# Antibody side chains against an insect FKBP domain

This site posed a mixed chemical problem: aromatic and aliphatic side chains lay among charged residues and proline-containing loops, so a binder had to cover nonpolar surface while accommodating polar groups. The target was the FKBP-type prolyl isomerase domain of the 46 kDa FK506-binding nuclear protein from Spodoptera frugiperda.

Target: GKVVMVYYEGRLKQNNKMFDNCVKGPGFKFRLGSKEVISGWDVGIAGMKVGGKRKIVCPPAMAYGAKGSPPVIPPNSTLVFEVDLKNVK

Starting antibody Fv: VH: QVELVQSGAEVKKPGESLKISCKGSGYFSRLSFVGWVRQAPGKGLEWMGIILLLNSWIRYSPSFQGQVTISADKSISTAYLQWSSLKASDTAMYYCARTQHIPRLNSFHYWGQGTLVTVSS VL: DIALTQPASVSGSPGQSITISCTGTSSDIGGLDYVSWYQQHPGKAPKLMIYEVSKQPSGVSNRFSGSKSGNTASLTISGLQAEDEADYYCSSYAYKQVLFVFGGGTKLTVL

A model of the two together, with the target as the first chain:
């Protein structure tokens, strides 16, 4: 339920191609455990401490599923994130 | 903090060209679309199209294909909506809007303040 | 041919609950799985109230809720307040085509 701020880099597992990142500024802000993000993040970021870093592998069921997110995320994509917890409020 | 700031109101004559802008500040996902939405006076919202700033991939609404040009300059986080020859029927409020970061790319979470375009002789 | 139909107007009294409907004309709108609702006060930009049928963005009151049944999505406003008087638009995202569609809008009057 707490608001977190993270840096991250996301890649498609299939080809290791980066599709998104946030590595500058105050970070990406969201309320953890509130389904504001893909479920792989709500689960994978839970329990992190400020300054912690985690590699989170999100299978399609915990990411964008069979639909994907056209035009960038193909159907049934496994996503790999490197996440750095910068702040908790 | 995310903001979308649009260029100022325009008063133009039929046949003139126009390019309006939408500049984003704060963090935006590389997956986020910038969309343009038209609202004629007293009328509802009409989606005109979207652009992905990452690579300038564009999808136009069928109703607006060939009538406007959407473009972007990703180095300054700015999207544009452009007419080569304005008509009086182009008089409307034009909003830019952006889809949200990472999981929710299917709705417009952030909106600019709007740009009023008036086209009259 | 993708369209969303809303009633032109609805009204209610303070404290009541009201519901605004949004009916799709085509199954290509992803079965209404990606329905959003926007509130627009006069002279202001639209504000996202509900996304993905029933989810609320941060900062939106839990008095606003969304649901769907069949080819119809609904926005329900409980505990109606004077500031809820506005225009409300449903929207759908057709992910296969990468298309957005707005409904015609509903004017809510609080009496």

All structures and effects on binding were computed, not measured. H: and L: mark the binder's heavy and light chains, target residues have no prefix, and numbering is sequential along each chain. Each variant was compared with the working design, the best up to that point.

## H:Leu31Tyr + L:Tyr95Asp

Were the binder to take on these changes, the predicted result would be a large loss of binding. H:Leu31 had rested against Phe19, Val72 and Ile73, and L:Tyr95 against Lys67. The variant could not be placed reliably, leaving the cause unclear.

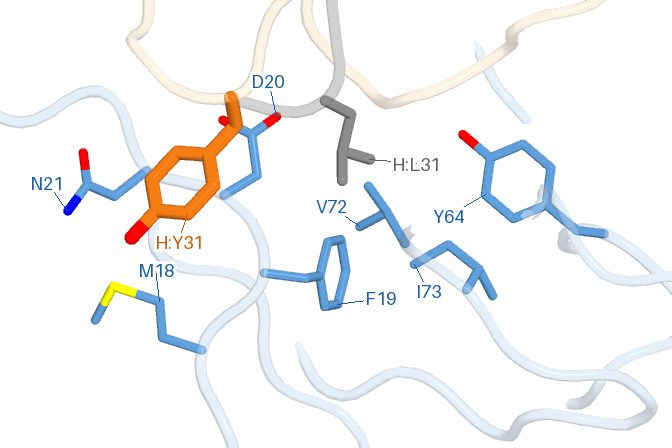
H:Leu31Tyr near Phe19, Val72 and Ile73, with the old side chain gray, the new one orange and target residues blue. Throughout, dashed lines are the polar contacts of just the one model drawn; the text follows the consensus of the predictions, so the two can differ.

## H:Leu31Ser + H:Pro103Phe

The predicted consequence was strengthened binding, and both changes were kept. H:Phe103 retained proline's contacts with Val37 and Ile38 and also reached Phe28, Trp41 and Phe81, apparently filling an aromatic pocket. H:Ser31 traded some nonpolar contact for a hydrogen bond to the Phe19 backbone. Either change could have contributed.

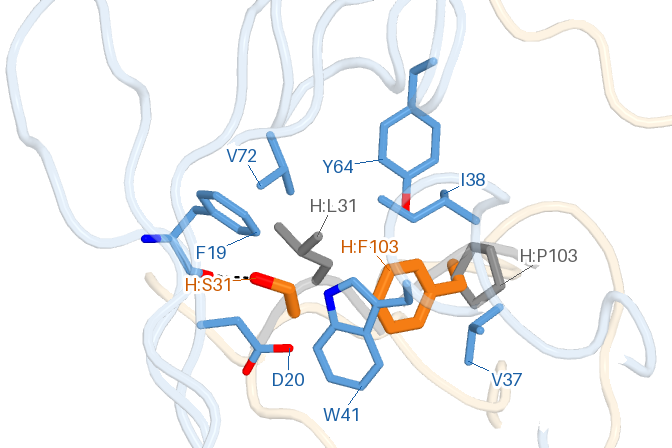
H:Leu31Ser + H:Pro103Phe with Phe19, Val37, Ile38 and Trp41.

## H:Leu52Val + H:Phe103Tyr

In this variant, modelled recognition was poorer. H:Tyr103 met Glu36 and Tyr64 but lost Ile38, Trp41 and Phe81, suggesting that its hydroxyl suited the nonpolar pocket badly. The shorter H:Val52 touched Pro71 instead of Val72.

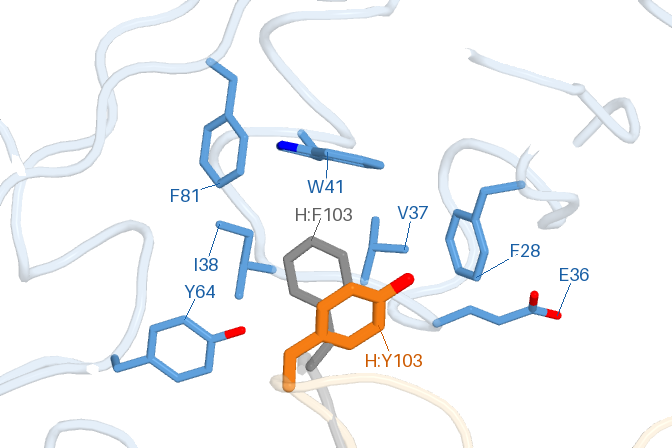
H:Phe103Tyr with Phe28, Trp41, Tyr64 and Phe81.

## H:Arg104Asn + L:Tyr34Asp

Adopting this pair was predicted to leave binding about the same, and the working design stood. H:Asn104 lost arginine's hydrogen bond to the Glu36 backbone, and L:Asp34 lost tyrosine's glancing contact with Lys67. Neither interaction seemed essential.

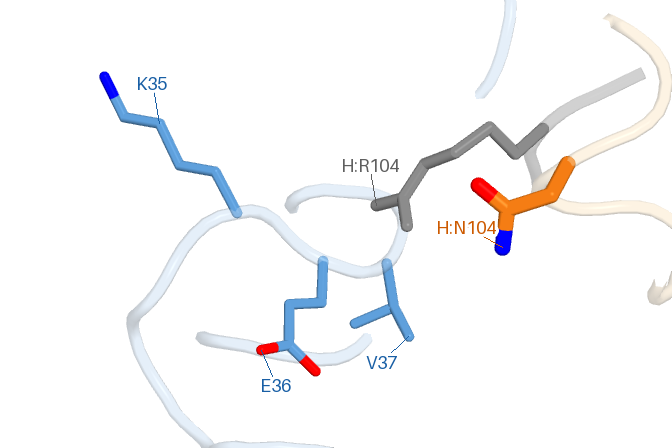
H:Arg104Asn beside Lys35, Glu36 and Val37.

## H:Arg30Gln + H:Phe33Tyr

The computed consequence was weakened binding. H:Gln30 kept the backbone hydrogen bond to Asp20 but lost arginine's bond to Asn21. H:Tyr33 stayed against Pro71 and added a bond to the Pro70 backbone, while H:Ile102 left Phe19. The added bond apparently did not offset the losses.

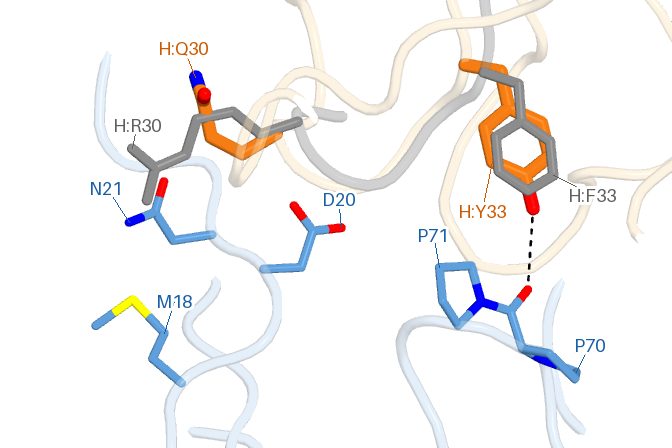
H:Arg30Gln + H:Phe33Tyr with Asp20, Asn21, Pro70 and Pro71.

## H:Leu52Pro + H:Trp57Met + L:Tyr95Leu + L:Val98Trp

Predicted recognition was poorer here. The old side chains had covered Lys67, Pro70, Pro71 and Val72. The binder shifted, and of the new residues only L:Leu95 still grazed Pro70. Reduced packing against this loop was a plausible cause.

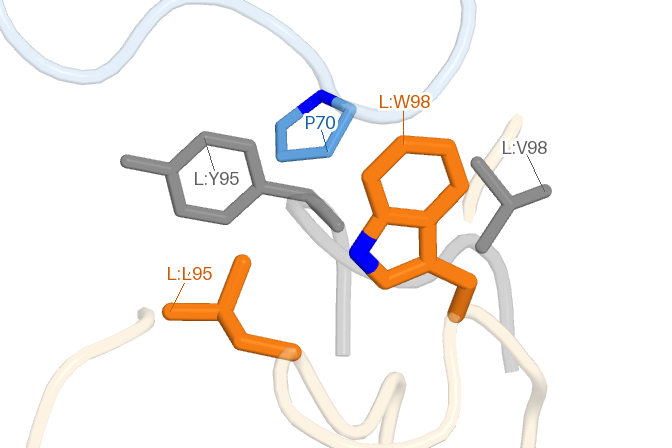
L:Tyr95Leu + L:Val98Trp near Pro70, with the old binder laid onto the new pose.

## H:Ser29Lys + H:Trp57Met

With these changes, the expected result was a loss of binding. H:Ser29 had hydrogen-bonded to Asp20, whereas lysine found no stable partner despite its complementary charge, perhaps because it was too long. H:Met57 still touched Pro71, as tryptophan had.

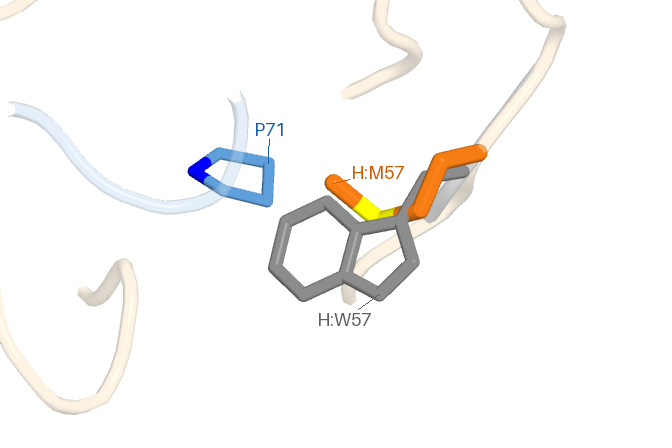
H:Trp57Met beside Pro71.

## H:Arg30Pro + L:Ala94Ile

The modelled consequence was stronger binding, and both changes were carried forward. H:Pro30 lay against Asp20, giving up arginine's hydrogen bonds to Asp20 and Asn21; its ring may have steadied the binder's loop. L:Ile94, like alanine, made no lasting target contact. Elsewhere, H:Ile102 reached Asp20 and L:Tyr93 bonded to the Pro70 backbone.

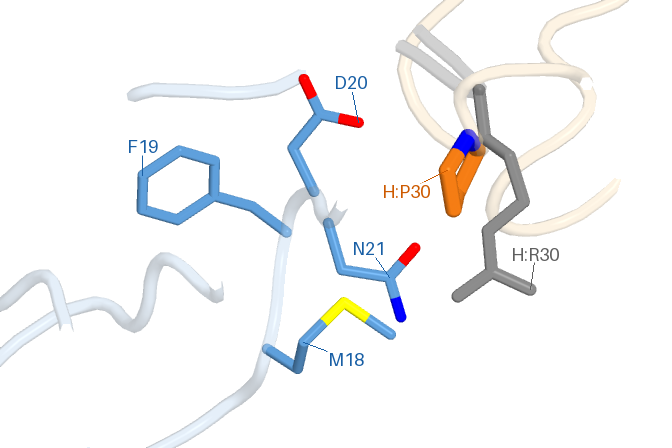
H:Arg30Pro with Met18, Phe19, Asp20 and Asn21.

## H:Leu54Tyr + H:Asn55Asp

This variant was predicted to recognize the target less well. H:Tyr54 kept leucine's contact with Phe19 and added packing and a hydrogen bond at Met18, while neither H:Asn55 nor H:Asp55 engaged the target. H:Ile102 lost Ile73, but the contacts did not clearly explain the result.

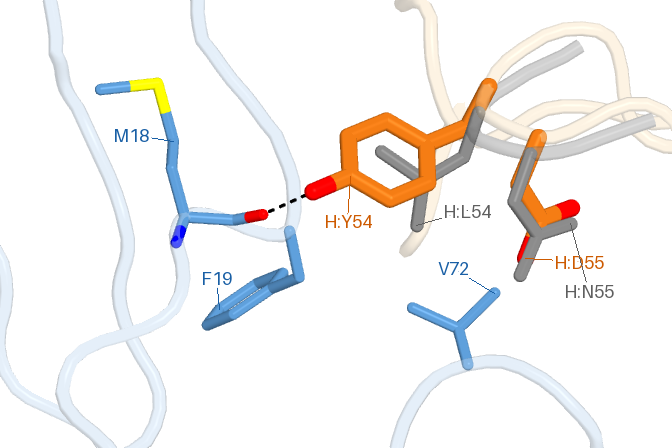
H:Leu54Tyr + H:Asn55Asp with Met18, Phe19 and Val72.

## H:Phe103His + L:Tyr93Thr

Taking on this pair was predicted to bring a large loss of binding. H:His103 kept Val37, Ile38 and Trp41 and gained hydrogen bonds, but lost Phe28. Burying a more polar ring may have been costly, although L:Thr93 also lost tyrosine's bond to the Pro70 backbone.

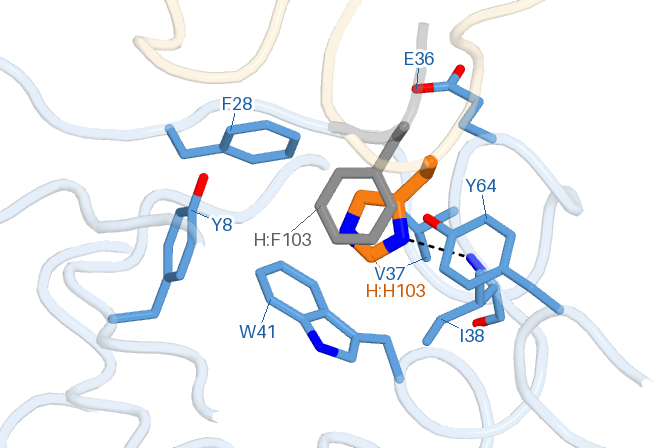
H:Phe103His with Phe28, Val37, Ile38 and Trp41.

## H:His101Ser + H:Arg104His

The computed consequence was roughly preserved binding, and neither change was retained. H:His101 had leaned on Phe28, whereas serine only brushed it, Tyr8 and Asp20. H:His104 bonded to the backbone of Glu36, a residue arginine had grazed. The effects may have been small or offsetting.

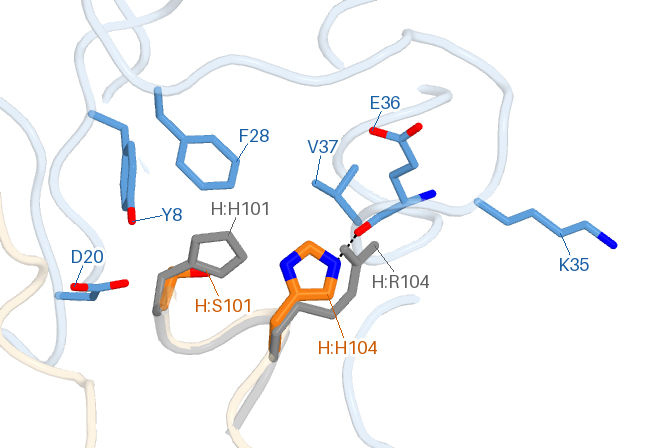
H:His101Ser + H:Arg104His with Tyr8, Asp20, Phe28 and Glu36.

## H:His101Leu + L:Tyr95Lys

Modelled recognition was far poorer in this variant. H:Leu101 met Phe19 and Val72 instead of Phe28, and H:Leu54 lost Phe19, suggesting a disruptive rearrangement. L:Lys95 kept tyrosine's contacts with Lys67 and Pro70 and bonded to the Gly68 backbone.

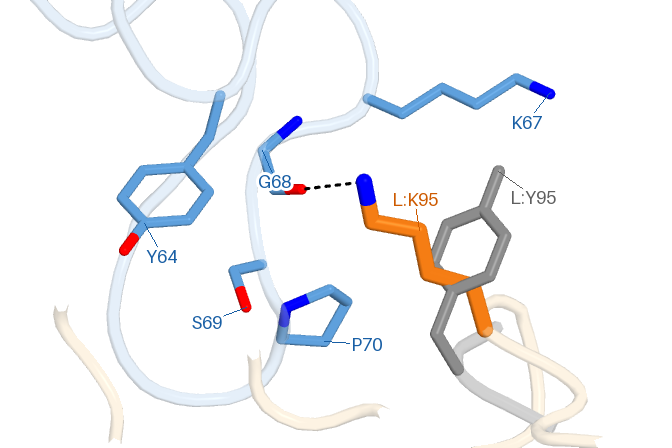
L:Tyr95Lys with Lys67, Gly68 and Pro70.

## H:His101Ser + L:Tyr95Lys

With this pairing, the predicted result was improved binding, and it became the working design. H:Ser101 kept histidine's contact with Phe28, and H:Phe103 gained Tyr8. L:Lys95 left Lys67, bonded to the Gly68 backbone and lay along Ser69 and Pro70. Only serine in place of H:Leu101 separated this variant from the preceding one, so that choice accounted for the gap between them.

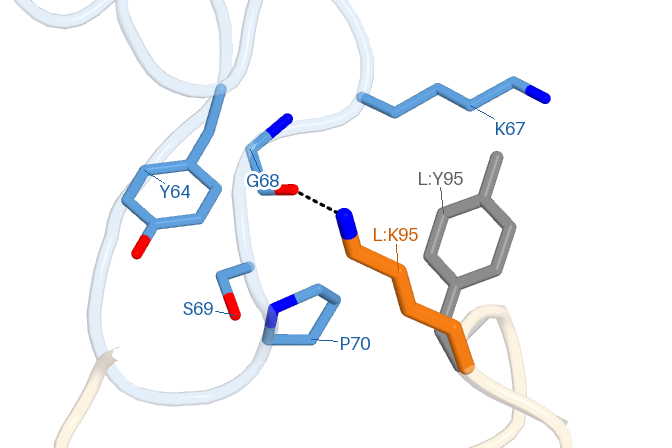
L:Tyr95Lys with Gly68, Ser69 and Pro70.

## H:Leu105Met + L:Ile29Val + L:Lys55Arg + L:Ile94Ala

The expected consequence was strengthened binding, and all four changes were kept. L:Lys55 had bonded to the Lys35 backbone; arginine's broader guanidinium group also reached the Ser34 backbone, and the residue touched Glu36. H:Met105 settled against Val72, which leucine had only skimmed. The other two positions made no stable target contact before or after. No single change could be credited.

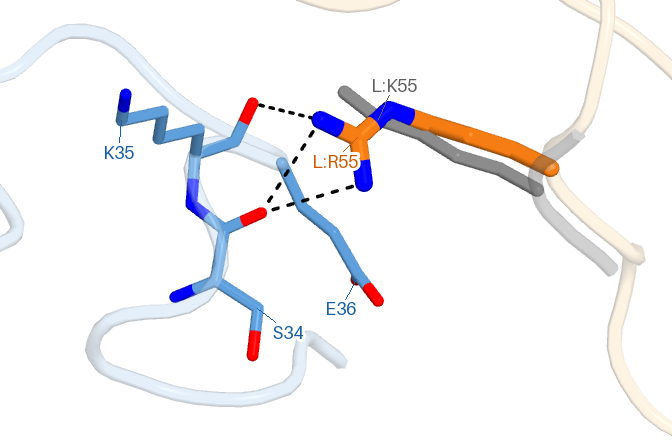
L:Lys55Arg with Ser34, Lys35 and Glu36.

## H:Tyr27Trp + H:Ser29Val + H:Ile102Asn + L:Lys95Val

Here predicted recognition was far poorer, and no reliable binding geometry emerged. H:Ile102 had nestled among Phe19, Asp20, Tyr64, Val72 and Ile73, a largely nonpolar setting probably ill suited to asparagine. The other changes put hydrogen bonds to Asn21, Asp20 and Gly68 at risk, so the cause remained unresolved.

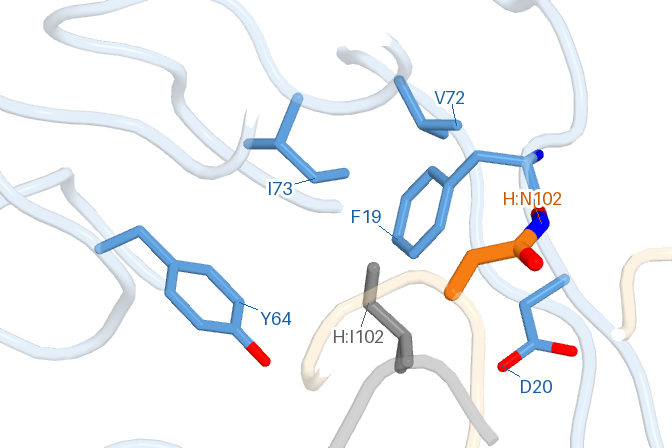
H:Ile102Asn with Phe19, Tyr64, Val72 and Ile73.

## H:Phe103Ile + L:Arg55Tyr

Were the binder to adopt these changes, predicted binding would fall sharply. H:Ile103 kept Phe28, Val37 and Ile38 but lost Tyr8, Trp41 and Phe81, suggesting that hydrophobicity could not replace the ring's reach. L:Tyr55 also lacked arginine's bond to the Ser34 backbone.

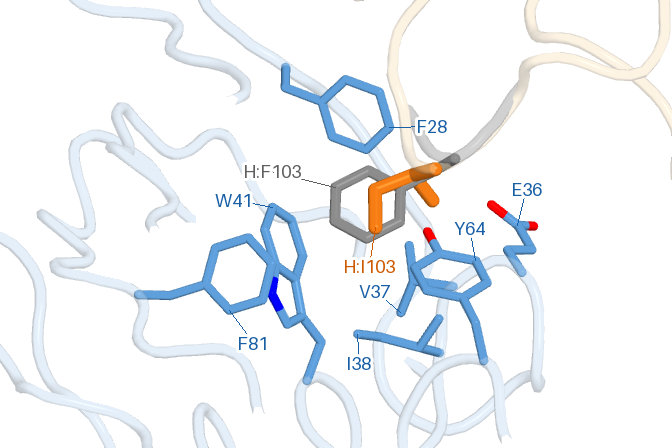
H:Phe103Ile with Phe28, Val37, Trp41 and Phe81.

## H:Arg104Tyr + L:Val98Ser

The modelled consequence was greatly weakened binding. H:Arg104 by then formed a salt bridge with Glu36, which tyrosine replaced with a bond to that residue's backbone. L:Ser98 scarcely reached Pro70 and Pro71, which valine had covered. Earlier tolerance of H:Arg104 changes pointed toward the lost packing, but those working designs had lacked the salt bridge.

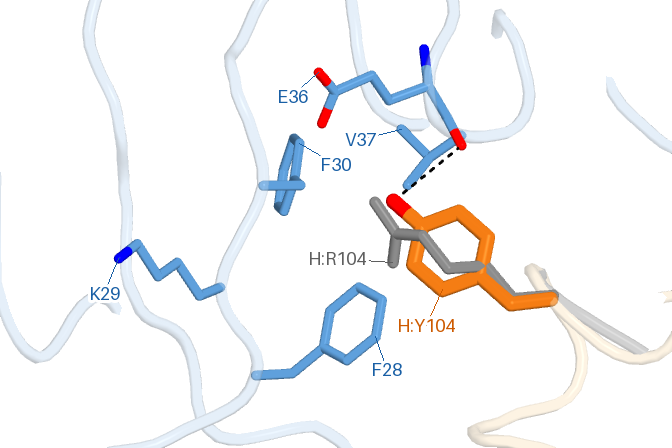
H:Arg104Tyr with Phe28, Glu36 and Val37.

## The resulting design

The best design overall carried H:Arg30Pro + H:Leu31Ser + H:His101Ser + H:Pro103Phe + H:Leu105Met + L:Ile29Val + L:Lys55Arg + L:Tyr95Lys. Its interface was confidently modelled, and its predicted binding was far better than the starting design's.

Sequence: VH: QVELVQSGAEVKKPGESLKISCKGSGYFSPSSFVGWVRQAPGKGLEWMGIILLLNSWIRYSPSFQGQVTISADKSISTAYLQWSSLKASDTAMYYCARTQSIFRMNSFHYWGQGTLVTVSS VL: DIALTQPASVSGSPGQSITISCTGTSSDVGGLDYVSWYQQHPGKAPKLMIYEVSRQPSGVSNRFSGSKSGNTASLTISGLQAEDEADYYCSSYAKKQVLFVFGGGTKLTVL

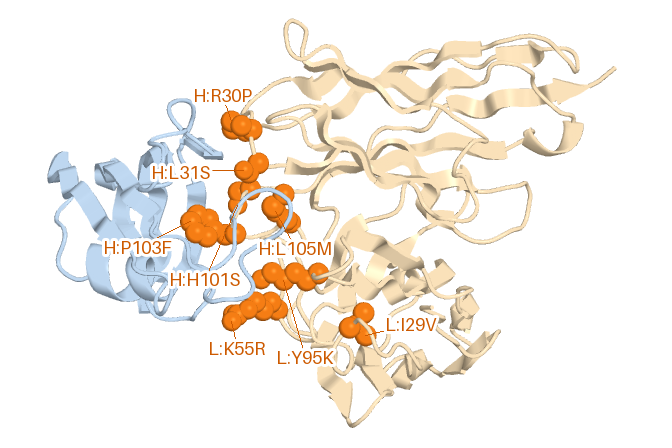
The whole complex, with the target pale blue, the binder pale orange and side chains differing from the start as orange spheres.

## What the target wanted from a binder

The predictions favored a nonpolar center: H:Phe103 among Tyr8, Phe28, Val37, Ile38, Trp41 and Phe81, and H:Ile102 against Phe19, Tyr64, Val72 and Ile73. Beside them, small, polar H:Ser101 was strongly preferred to leucine.

Around that center, favored designs placed compact H:Ser29, H:Pro30 and H:Ser31 at Asp20, and offered long hydrogen-bond donors, L:Arg55 and L:Lys95, to the target's backbone. Hydrophobic H:Phe33, H:Leu52, H:Trp57, H:Met105 and L:Val98 covered Pro70 through Val72.

The predictions disfavored variants that put polar rings or an aliphatic residue in place of H:Phe103, made H:Ile102 polar, or thinned the packing on the proline loop, although each such change came with others. Added hydrogen bonds did not reliably compensate for lost nonpolar contact.